The target is a VapC family toxin from a type II toxin-antitoxin system of Thermomonosporaceae. The site combines a strand near its N terminus, a helix bearing hydrophobic, histidine and arginine side chains, and residues near its C terminus.

Target sequence: MAKQGILLARTLVLDCEGLSKAALNDRIMQLHLMHAARRSTNVVVSAVTLTELLRGGPRDAAIHRVVKRMNVKDLTPELARHAGELLGTQGFTAEASIDAMVAATALAEPRPVVILTSDPKDLRALTEGAPGVSVTSI

The starting minibinder, 89 residues long: MEIDDKELLKVAEEILKKYFKEVKFLLSKGGNGVYVFDVRHGDVLFVFIIDSDLNVVVYFFDEDDPDVEEVYEIAEESYKELIKKLKKR

Predicted structure:
């Protein structure tokens, strides 16, 4: 049974859609970021998410601007191993590797953690059963 | 399993207004079922964000307000009633 509830986030983790929306000044994303800034909430992005969005062109400028205020986390060997274990435990293949890396990053952060994504299904499965970790649509 | 967007907005607003008299629907995202409300209880202001899977995030404008704990408990009660109403359908 999936755990549902209200969370007061200590850490926000953005996947690539969350980071893209931050760069585009999306209203719902800006609301999350505004409150995070007021509370000194930790805003986290995995370094692998940068690979999904940065292409070396002029559109990168908006992403670089928002990332400056975020904590970019390296994908360490320990996180990579954990991501693989999440895939295996939940029955995913390597096609969900990026989501698993985001999930592993989130599971390692101070809780409560909210993962912000526009496609929450896989991330919810990958974080299933973790107390204080929630996946919220944006 | 999926909640209809119009039903989610209607029920969330109805339940929030039952527990909090100053509730304002602020915005939503088309196609992804996210609804944002500004809510006031006395001098405590907070934002209530709910998605189509009934996950809720709450942000208090002043976390250090001594009434925040009470308002959070009221928000949890409203959430429990909201879940019951939507799951009964």
């Amino acid at each position: 049974m999936a755990k549902q509830g209200i969370l007061l986030a200590r850490t926000l983790v953005l996947d690539c859609e969350g980071l893209s929306k931050a760069a585009l000044n999306d209203r719902i994303m800006q609301l999350h970021l505004m409150h995070a800034a007021r509370r000194s909430t930790n805003v986290v992005v995995s370094a692998v998410t940068l690979t999904e969005l940065l292409r070396g062109g002029p559109r990168d400028a908006a992403i670089h601007r928002v990332v400056k205020r975020m904590n970019v986390k390296d994908l360490t060997p320990e996180l990579a191993r954990h991501a693989g274990e999440l895939l295996g435990t939940q029955g995913f293949t390597a096609e969900a590797s990026i989501d698993a890396m985001v999930a592993a990053t989130a599971l390692a952060e101070p809780r409560p953690v909210v993962i912000l994504t526009s496609d929450p299904k896989d991330l919810r499965a990958l974080t299933e059963g973790a107390p204080g970790v929630s996946v919220t649509s944006i | 399993m999926e909640i209809d967007d119009k039903e989610l907005l209607k029920v969330a607003e109805e339940i929030l207004k039952k527990y909090f008299k100053e509730v304002k629907f602020l915005l939503s995202k088309g196609g992804n079922g996210v609804y944002v409300f500004d809510v006031r209880h006395g001098d405590v202001l907070f934002v209530f964000i709910i998605d189509s899977d009934l996950n809720v995030v709450v942000y208090f404008f002043d976390e250090d307000d001594p009434d925040v704990e009470e308002v959070y408990e009221i928000a949890e009660e409203s959430y429990k009633e909201l879940i019951k109403k939507l799951k009964k359908r």

At the start, the binder's strand 4 runs alongside target I6, L7 and L8, and its sheet meets the target helix around I28, L31 and H32. All structures and outcomes here are computed rather than measured, with each effect judged by comparing predicted interfaces. Mutations are made in the binder, and each design is compared with its parent, the best design so far.

What does Y59F do in strand 4?

The modelled interaction gets much weaker. In the parent, Y59 lies against target L31, H32 and H35 and hydrogen-bonds to H32. Phenylalanine keeps the ring without the hydroxyl, so that bond may matter in this particular parent, though the mutant cannot be placed reliably enough to tell.

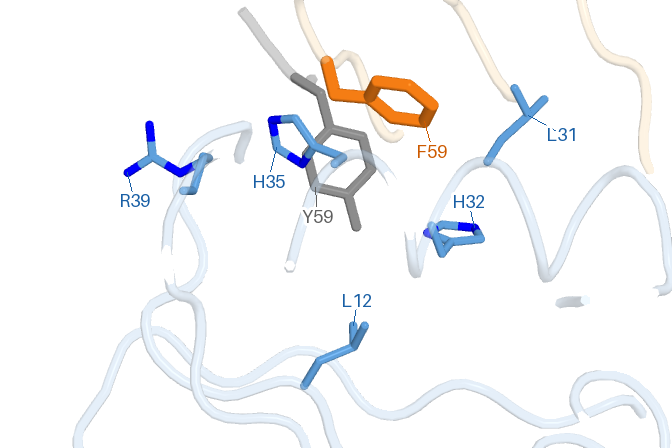
Y59F is shown with the old side chain in gray, the new one in orange, and target L12, L31, H32, H35 and R39 in blue. Throughout, dashed lines are the polar contacts of just the one model drawn; the discussion ignores those that don't recur across predictions.

How does F60L, in the loop just beyond, fare?

It greatly weakens the modelled interaction. Binder F60 rests on target L8, whereas the leucine design has no dependable placement. Leucine is also hydrophobic, so the ring's size or flat shape may be what counts.

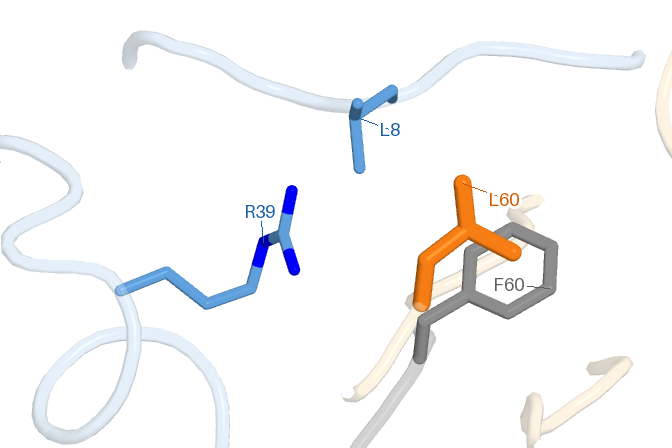
F60L appears beside target L8 and R39.

What comes of V56I in strand 4?

The modelled interaction is far weaker. Binder V56 touches target I6 and pairs its backbone with target L7. Isoleucine adds just one carbon, yet the binder's position becomes uncertain, which suggests little spare room where the strands meet.

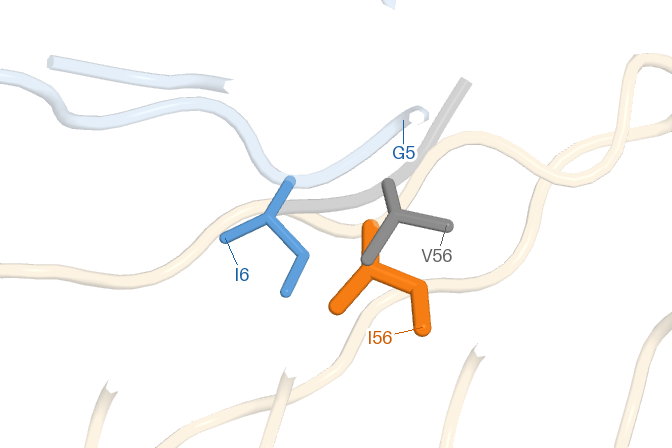
V56I is drawn with target G5 and I6.

What if V56I comes with Y79Q in helix 2?

Again the modelled interaction weakens sharply. Binder Y79 covers target Q4, G5 and I6 and hydrogen-bonds to the G5 backbone, and glutamine lacks its broad ring. No trustworthy pose emerges, but V56I does that alone, so the effect of Y79Q is unknown.

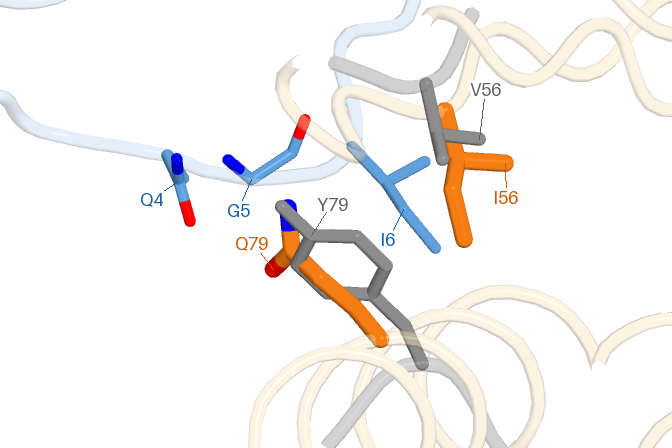
V56I and Y79Q are laid onto the parent's pose near target Q4, G5 and I6.

What happens with L26H and L27E in strand 1?

The pair makes the modelled interaction much weaker, leaving the pose unresolved. Binder L26 has no lasting target contact, while L27 leans on target R27 and I28. Glutamate might suit the arginine but is a poor partner for isoleucine, and histidine could disturb the binder's own fold. Either may be responsible.

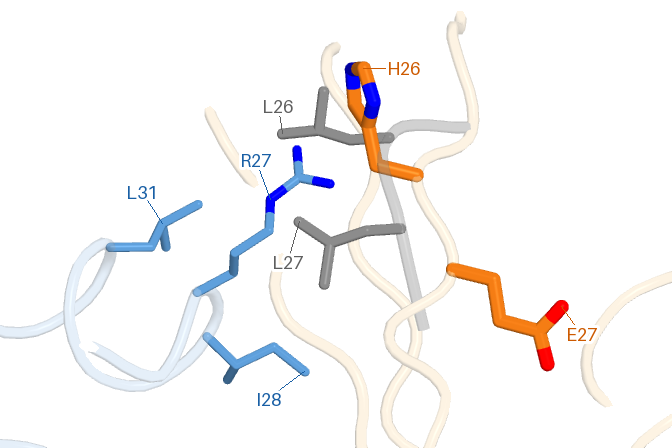
L27E and L26H are overlaid on the parent's pose by target R27, I28 and L31.

How do V56D and Y79F work together?

A far weaker modelled interaction results, with no reliable pose. Aspartate puts a charge where binder V56 meets hydrophobic target I6, and phenylalanine removes the hydroxyl with which Y79 can bond to the target G5 backbone. Both are plausible costs that this design cannot separate.

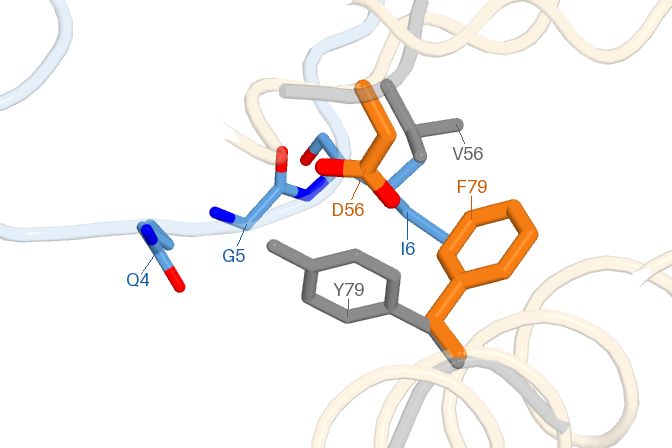
V56D and Y79F are set on the parent's pose with target Q4, G5 and I6.

What about K29Q in a loop and K87L in helix 2?

The modelled interaction loses much of its strength. Binder K29 forms a salt bridge with target D26 and touches I28, though it lies near the like-charged target K21. Binder K87 only grazes target Q4. Losing the bridge may outweigh any relief from repulsion, but the pose is uncertain and K87L could contribute.

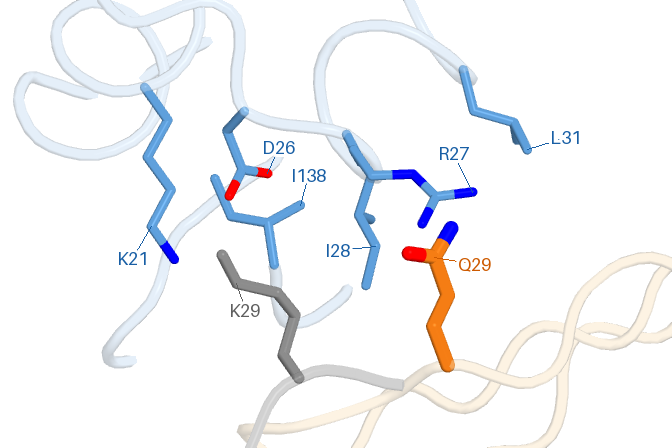
K29Q is laid onto the parent's pose among target K21, D26, R27, I28, L31 and I138.

What does E76K change in helix 2?

The modelled interaction gets stronger, and this design replaces the starting one as parent. Where glutamate scarcely reaches target I6, lysine lies against it, probably using its longer hydrocarbon stem. Nearby, binder L54 gains contact with target Q4, and binder N55 bonds to the target G5 backbone. Target L31 now meets binder V36 instead of V47, I49 and Y59.

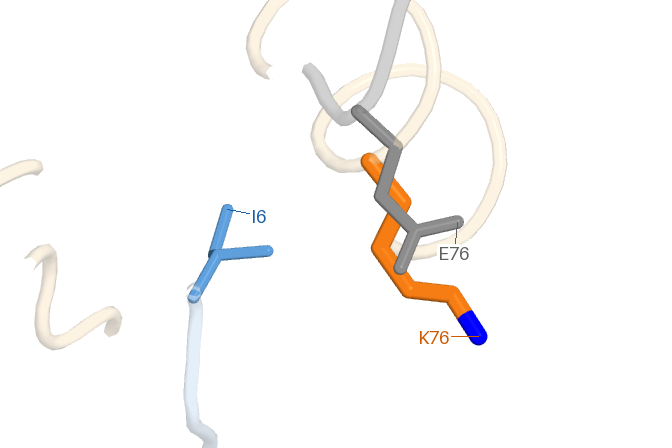
E76K is shown next to target I6.

And I83M, farther along that helix?

The modelled interaction is about unchanged, so the parent stays. Methionine reaches target Q4, which isoleucine does not steadily touch, but binder L54 loses its own contact with Q4. The exchange may simply cancel out.

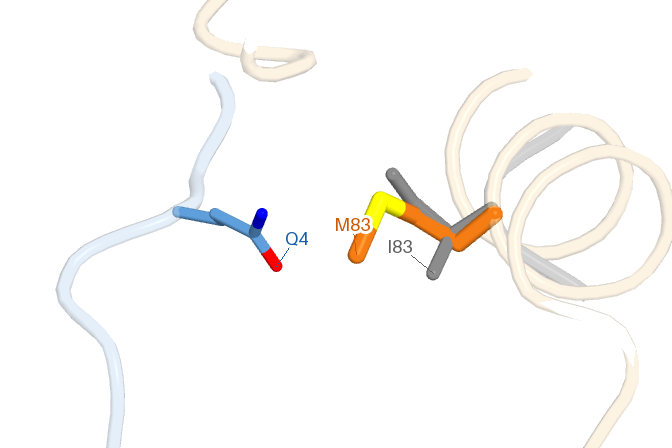
I83M is drawn with target Q4.

What follows from the loop mutations S28G and D53N?

They strengthen the modelled interaction, and both are carried forward. Binder position 28 has no regular target contact before or after. N53 still rests against target R124, with a hydrogen bond replacing aspartate's salt bridge, and binder N55 gains a bond to the target V135 backbone. Glycine's flexibility or the neutral amide could help the binder settle, but neither is tested alone.

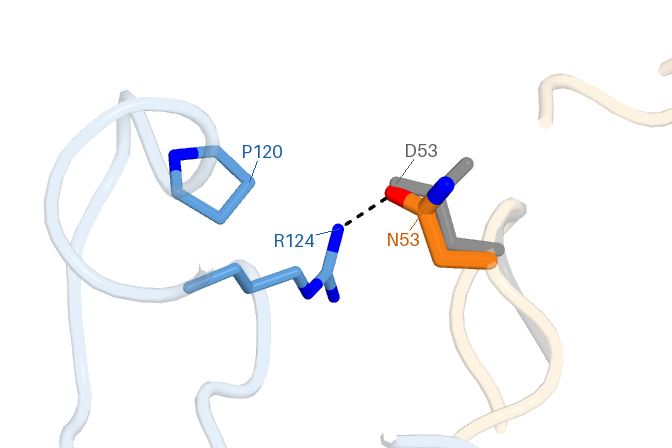
D53N appears with target P120 and R124.

How does the design respond to V58S and F61S?

Its modelled interaction becomes much weaker. In strand 4, binder V58 touches target I6 and pairs with the L7 backbone; serine extends the pairing to target A9 but loses I6. In the following loop, F61 lies on target H35 and R38, whereas S61 bonds to the target R39 backbone and touches S40. The pose shifts, and the new polar contacts apparently fail to repay the lost packing.

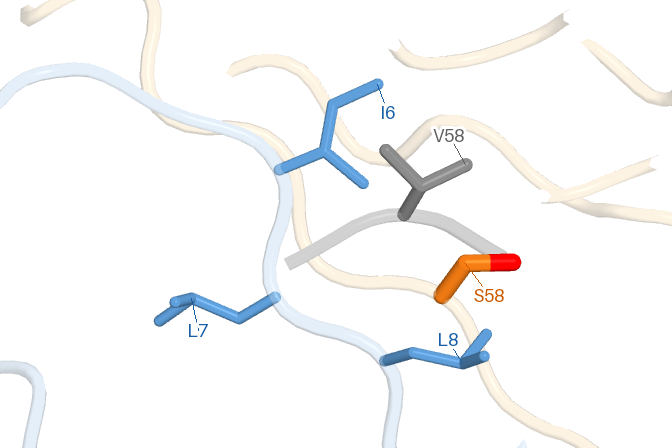
V58S is shown alongside target I6, L7 and L8.

What is the effect of the loop mutation N32D?

The modelled interaction holds roughly steady, and the mutation is not kept. Binder N32 only brushes target S118, and aspartate finds no consistent partner, so its charge seems to have little to act on.

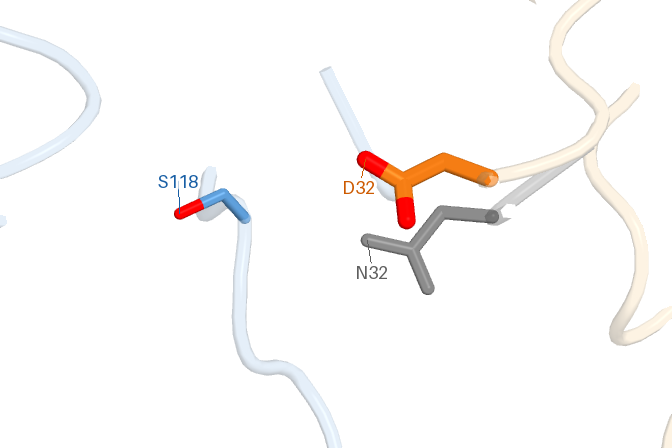
N32D is drawn with target S118.

What if F61S is paired with D51Q in strand 3?

The modelled interaction grows stronger, giving a new parent. Like aspartate, binder Q51 bonds to the target S137 backbone, but this longer, neutral residue also bonds to target H32 and touches I138. Binder S61 gives up the ring's contacts with target H35 and R38 and just skims R39. As the pose shifts, binder V34 meets target L31, V36 meets target H35, and binder D38 forms a salt bridge with target R38.

Glutamine may help by linking the target's helix and C terminus, though the credit belongs to the pair. Since F61S is tolerated here, V58S is the likelier cause of the earlier loss.

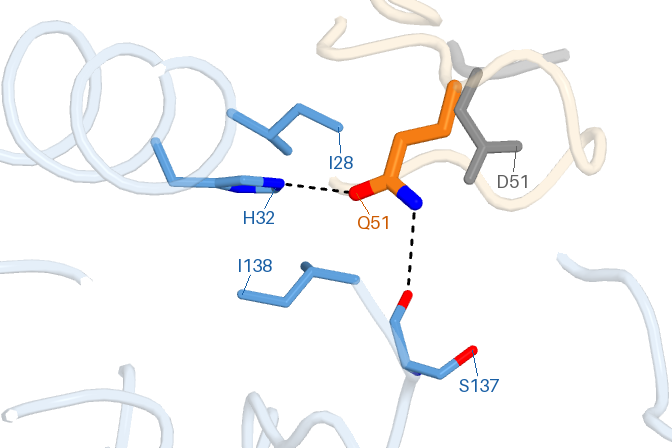
D51Q is shown with target I28, H32, S137 and I138, with the old binder laid onto the new pose.

What do V47S in strand 3 and N55T in strand 4 bring?

They leave the modelled interaction much as it is, and neither is kept. Binder V47 sits against target H35 and R39; serine loses H35 but hydrogen-bonds to target R38 and R39. Binder N55 bonds to target T136, which threonine hardly reaches. Gains and losses, here and elsewhere, appear to balance.

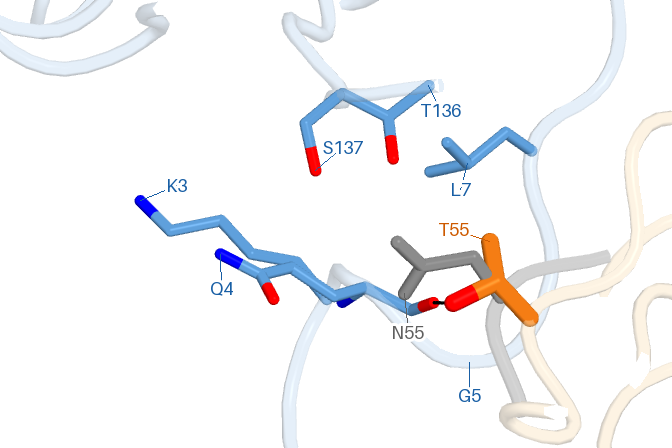
N55T appears among target K3, Q4, G5, L7, T136 and S137.

How does N32D fare alongside L45K in strand 3?

There is no real change in the modelled interaction, so the parent stands. Binder N32 now hydrogen-bonds to target R27, and aspartate makes this a salt bridge. K45 keeps leucine's contact with target R39 but loses its backbone hydrogen bond, while binder D38 gains a bridge to R39. Such bridges may add little because the charges must shed water to pair.

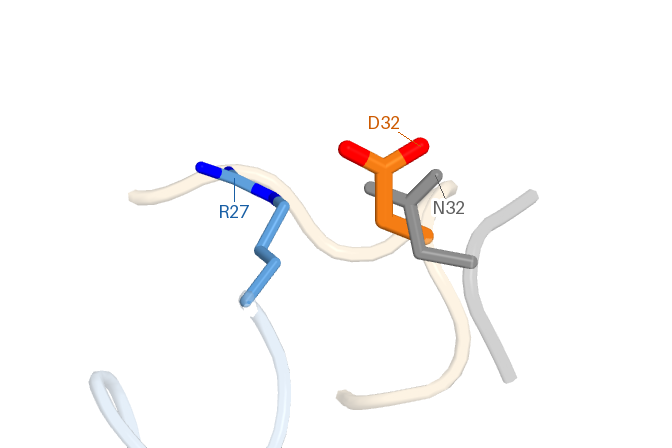
N32D is shown beside target R27.

What happens with V56L in strand 4 and Y72W in helix 2?

The modelled interaction gets far weaker. Binder L56 keeps valine's backbone pairing with target G5 and L7 and its contact with I6. W72 covers target I6 and L8 as tyrosine does, but loses the hydrogen bond to the I6 backbone. Binder L45 and I49 also lose their packing against target R39 and H35, respectively. Added bulk or the missing bond could be the cause, despite some new contacts along the strand.

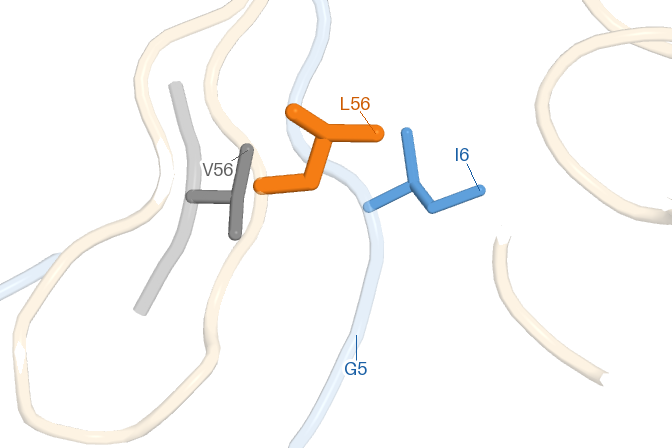
V56L is drawn with target G5 and I6.

What comes of L54Y and Y59F, both in strand 4?

The modelled interaction gets stronger, and both are kept. Binder Y54 lies against target Q4, which leucine only grazes. F59 loses the bond to target H32 but retains tyrosine's contacts with target A9, L12, H32, H35, A36, R39 and T41. Binder Q51 and N53 gain bonds to target T136.

Y59F alone is very costly in the starting design. Here the ring is more enclosed and binder Q51 also bonds to target H32, which may make the hydroxyl dispensable, although L54Y could instead be covering its loss.

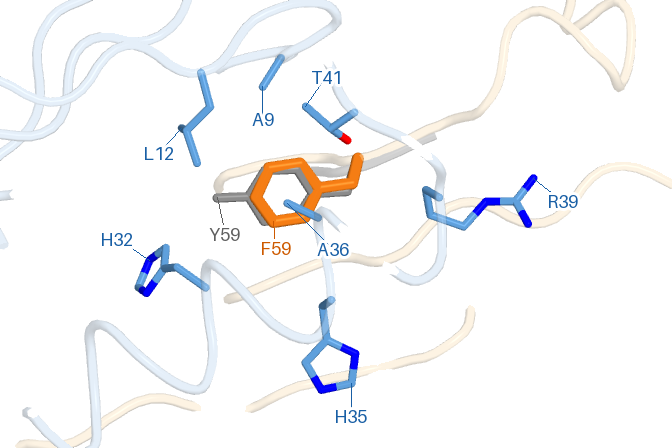
Y59F is shown amid target A9, L12, H32, H35, A36, R39 and T41.

This design is the best overall, with a confidently predicted interface and a modelled interaction far stronger than at the start. It carries S28G, D51Q, D53N, L54Y, Y59F, F61S and E76K.

Its sequence: MEIDDKELLKVAEEILKKYFKEVKFLLGKGGNGVYVFDVRHGDVLFVFIIQSNYNVVVFFSDEDDPDVEEVYEIAKESYKELIKKLKKR

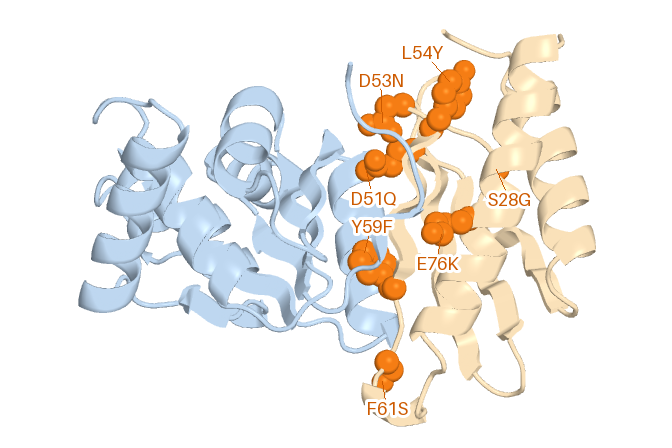
The whole final complex shows the target in pale blue and the binder in pale orange, with side chains that differ from the start as orange spheres.

What, then, does this target want from a binder?

The predictions favor a strand that pairs with the backbone of target G5, L7 and A9, with valines at binder positions 56 and 58 and phenylalanine at 60. From helix 2, they favor Y72 and Y79 over the target strand, and lysine rather than glutamate at 76. Against the target helix, they favor an aromatic ring at binder position 59, supported by hydrophobic L27, V34, V36 and I49. Neutral amides at binder 51, 53 and 55 supply hydrogen bonds around target T136, while binder D38, D62 and D64 meet target R38, R10 and R39.

The predictions argue against enlarging binder V56 or trading F60 for leucine. Less certainly, because the evidence comes from paired mutations, they disfavor polar residues at binder 27, 56 and 58 and replacement of Y72 or Y79. Extra salt bridges bring no clear predicted gain, and removing the hydroxyl at binder 59 is tolerated only in the design where target H32 has another hydrogen-bond partner.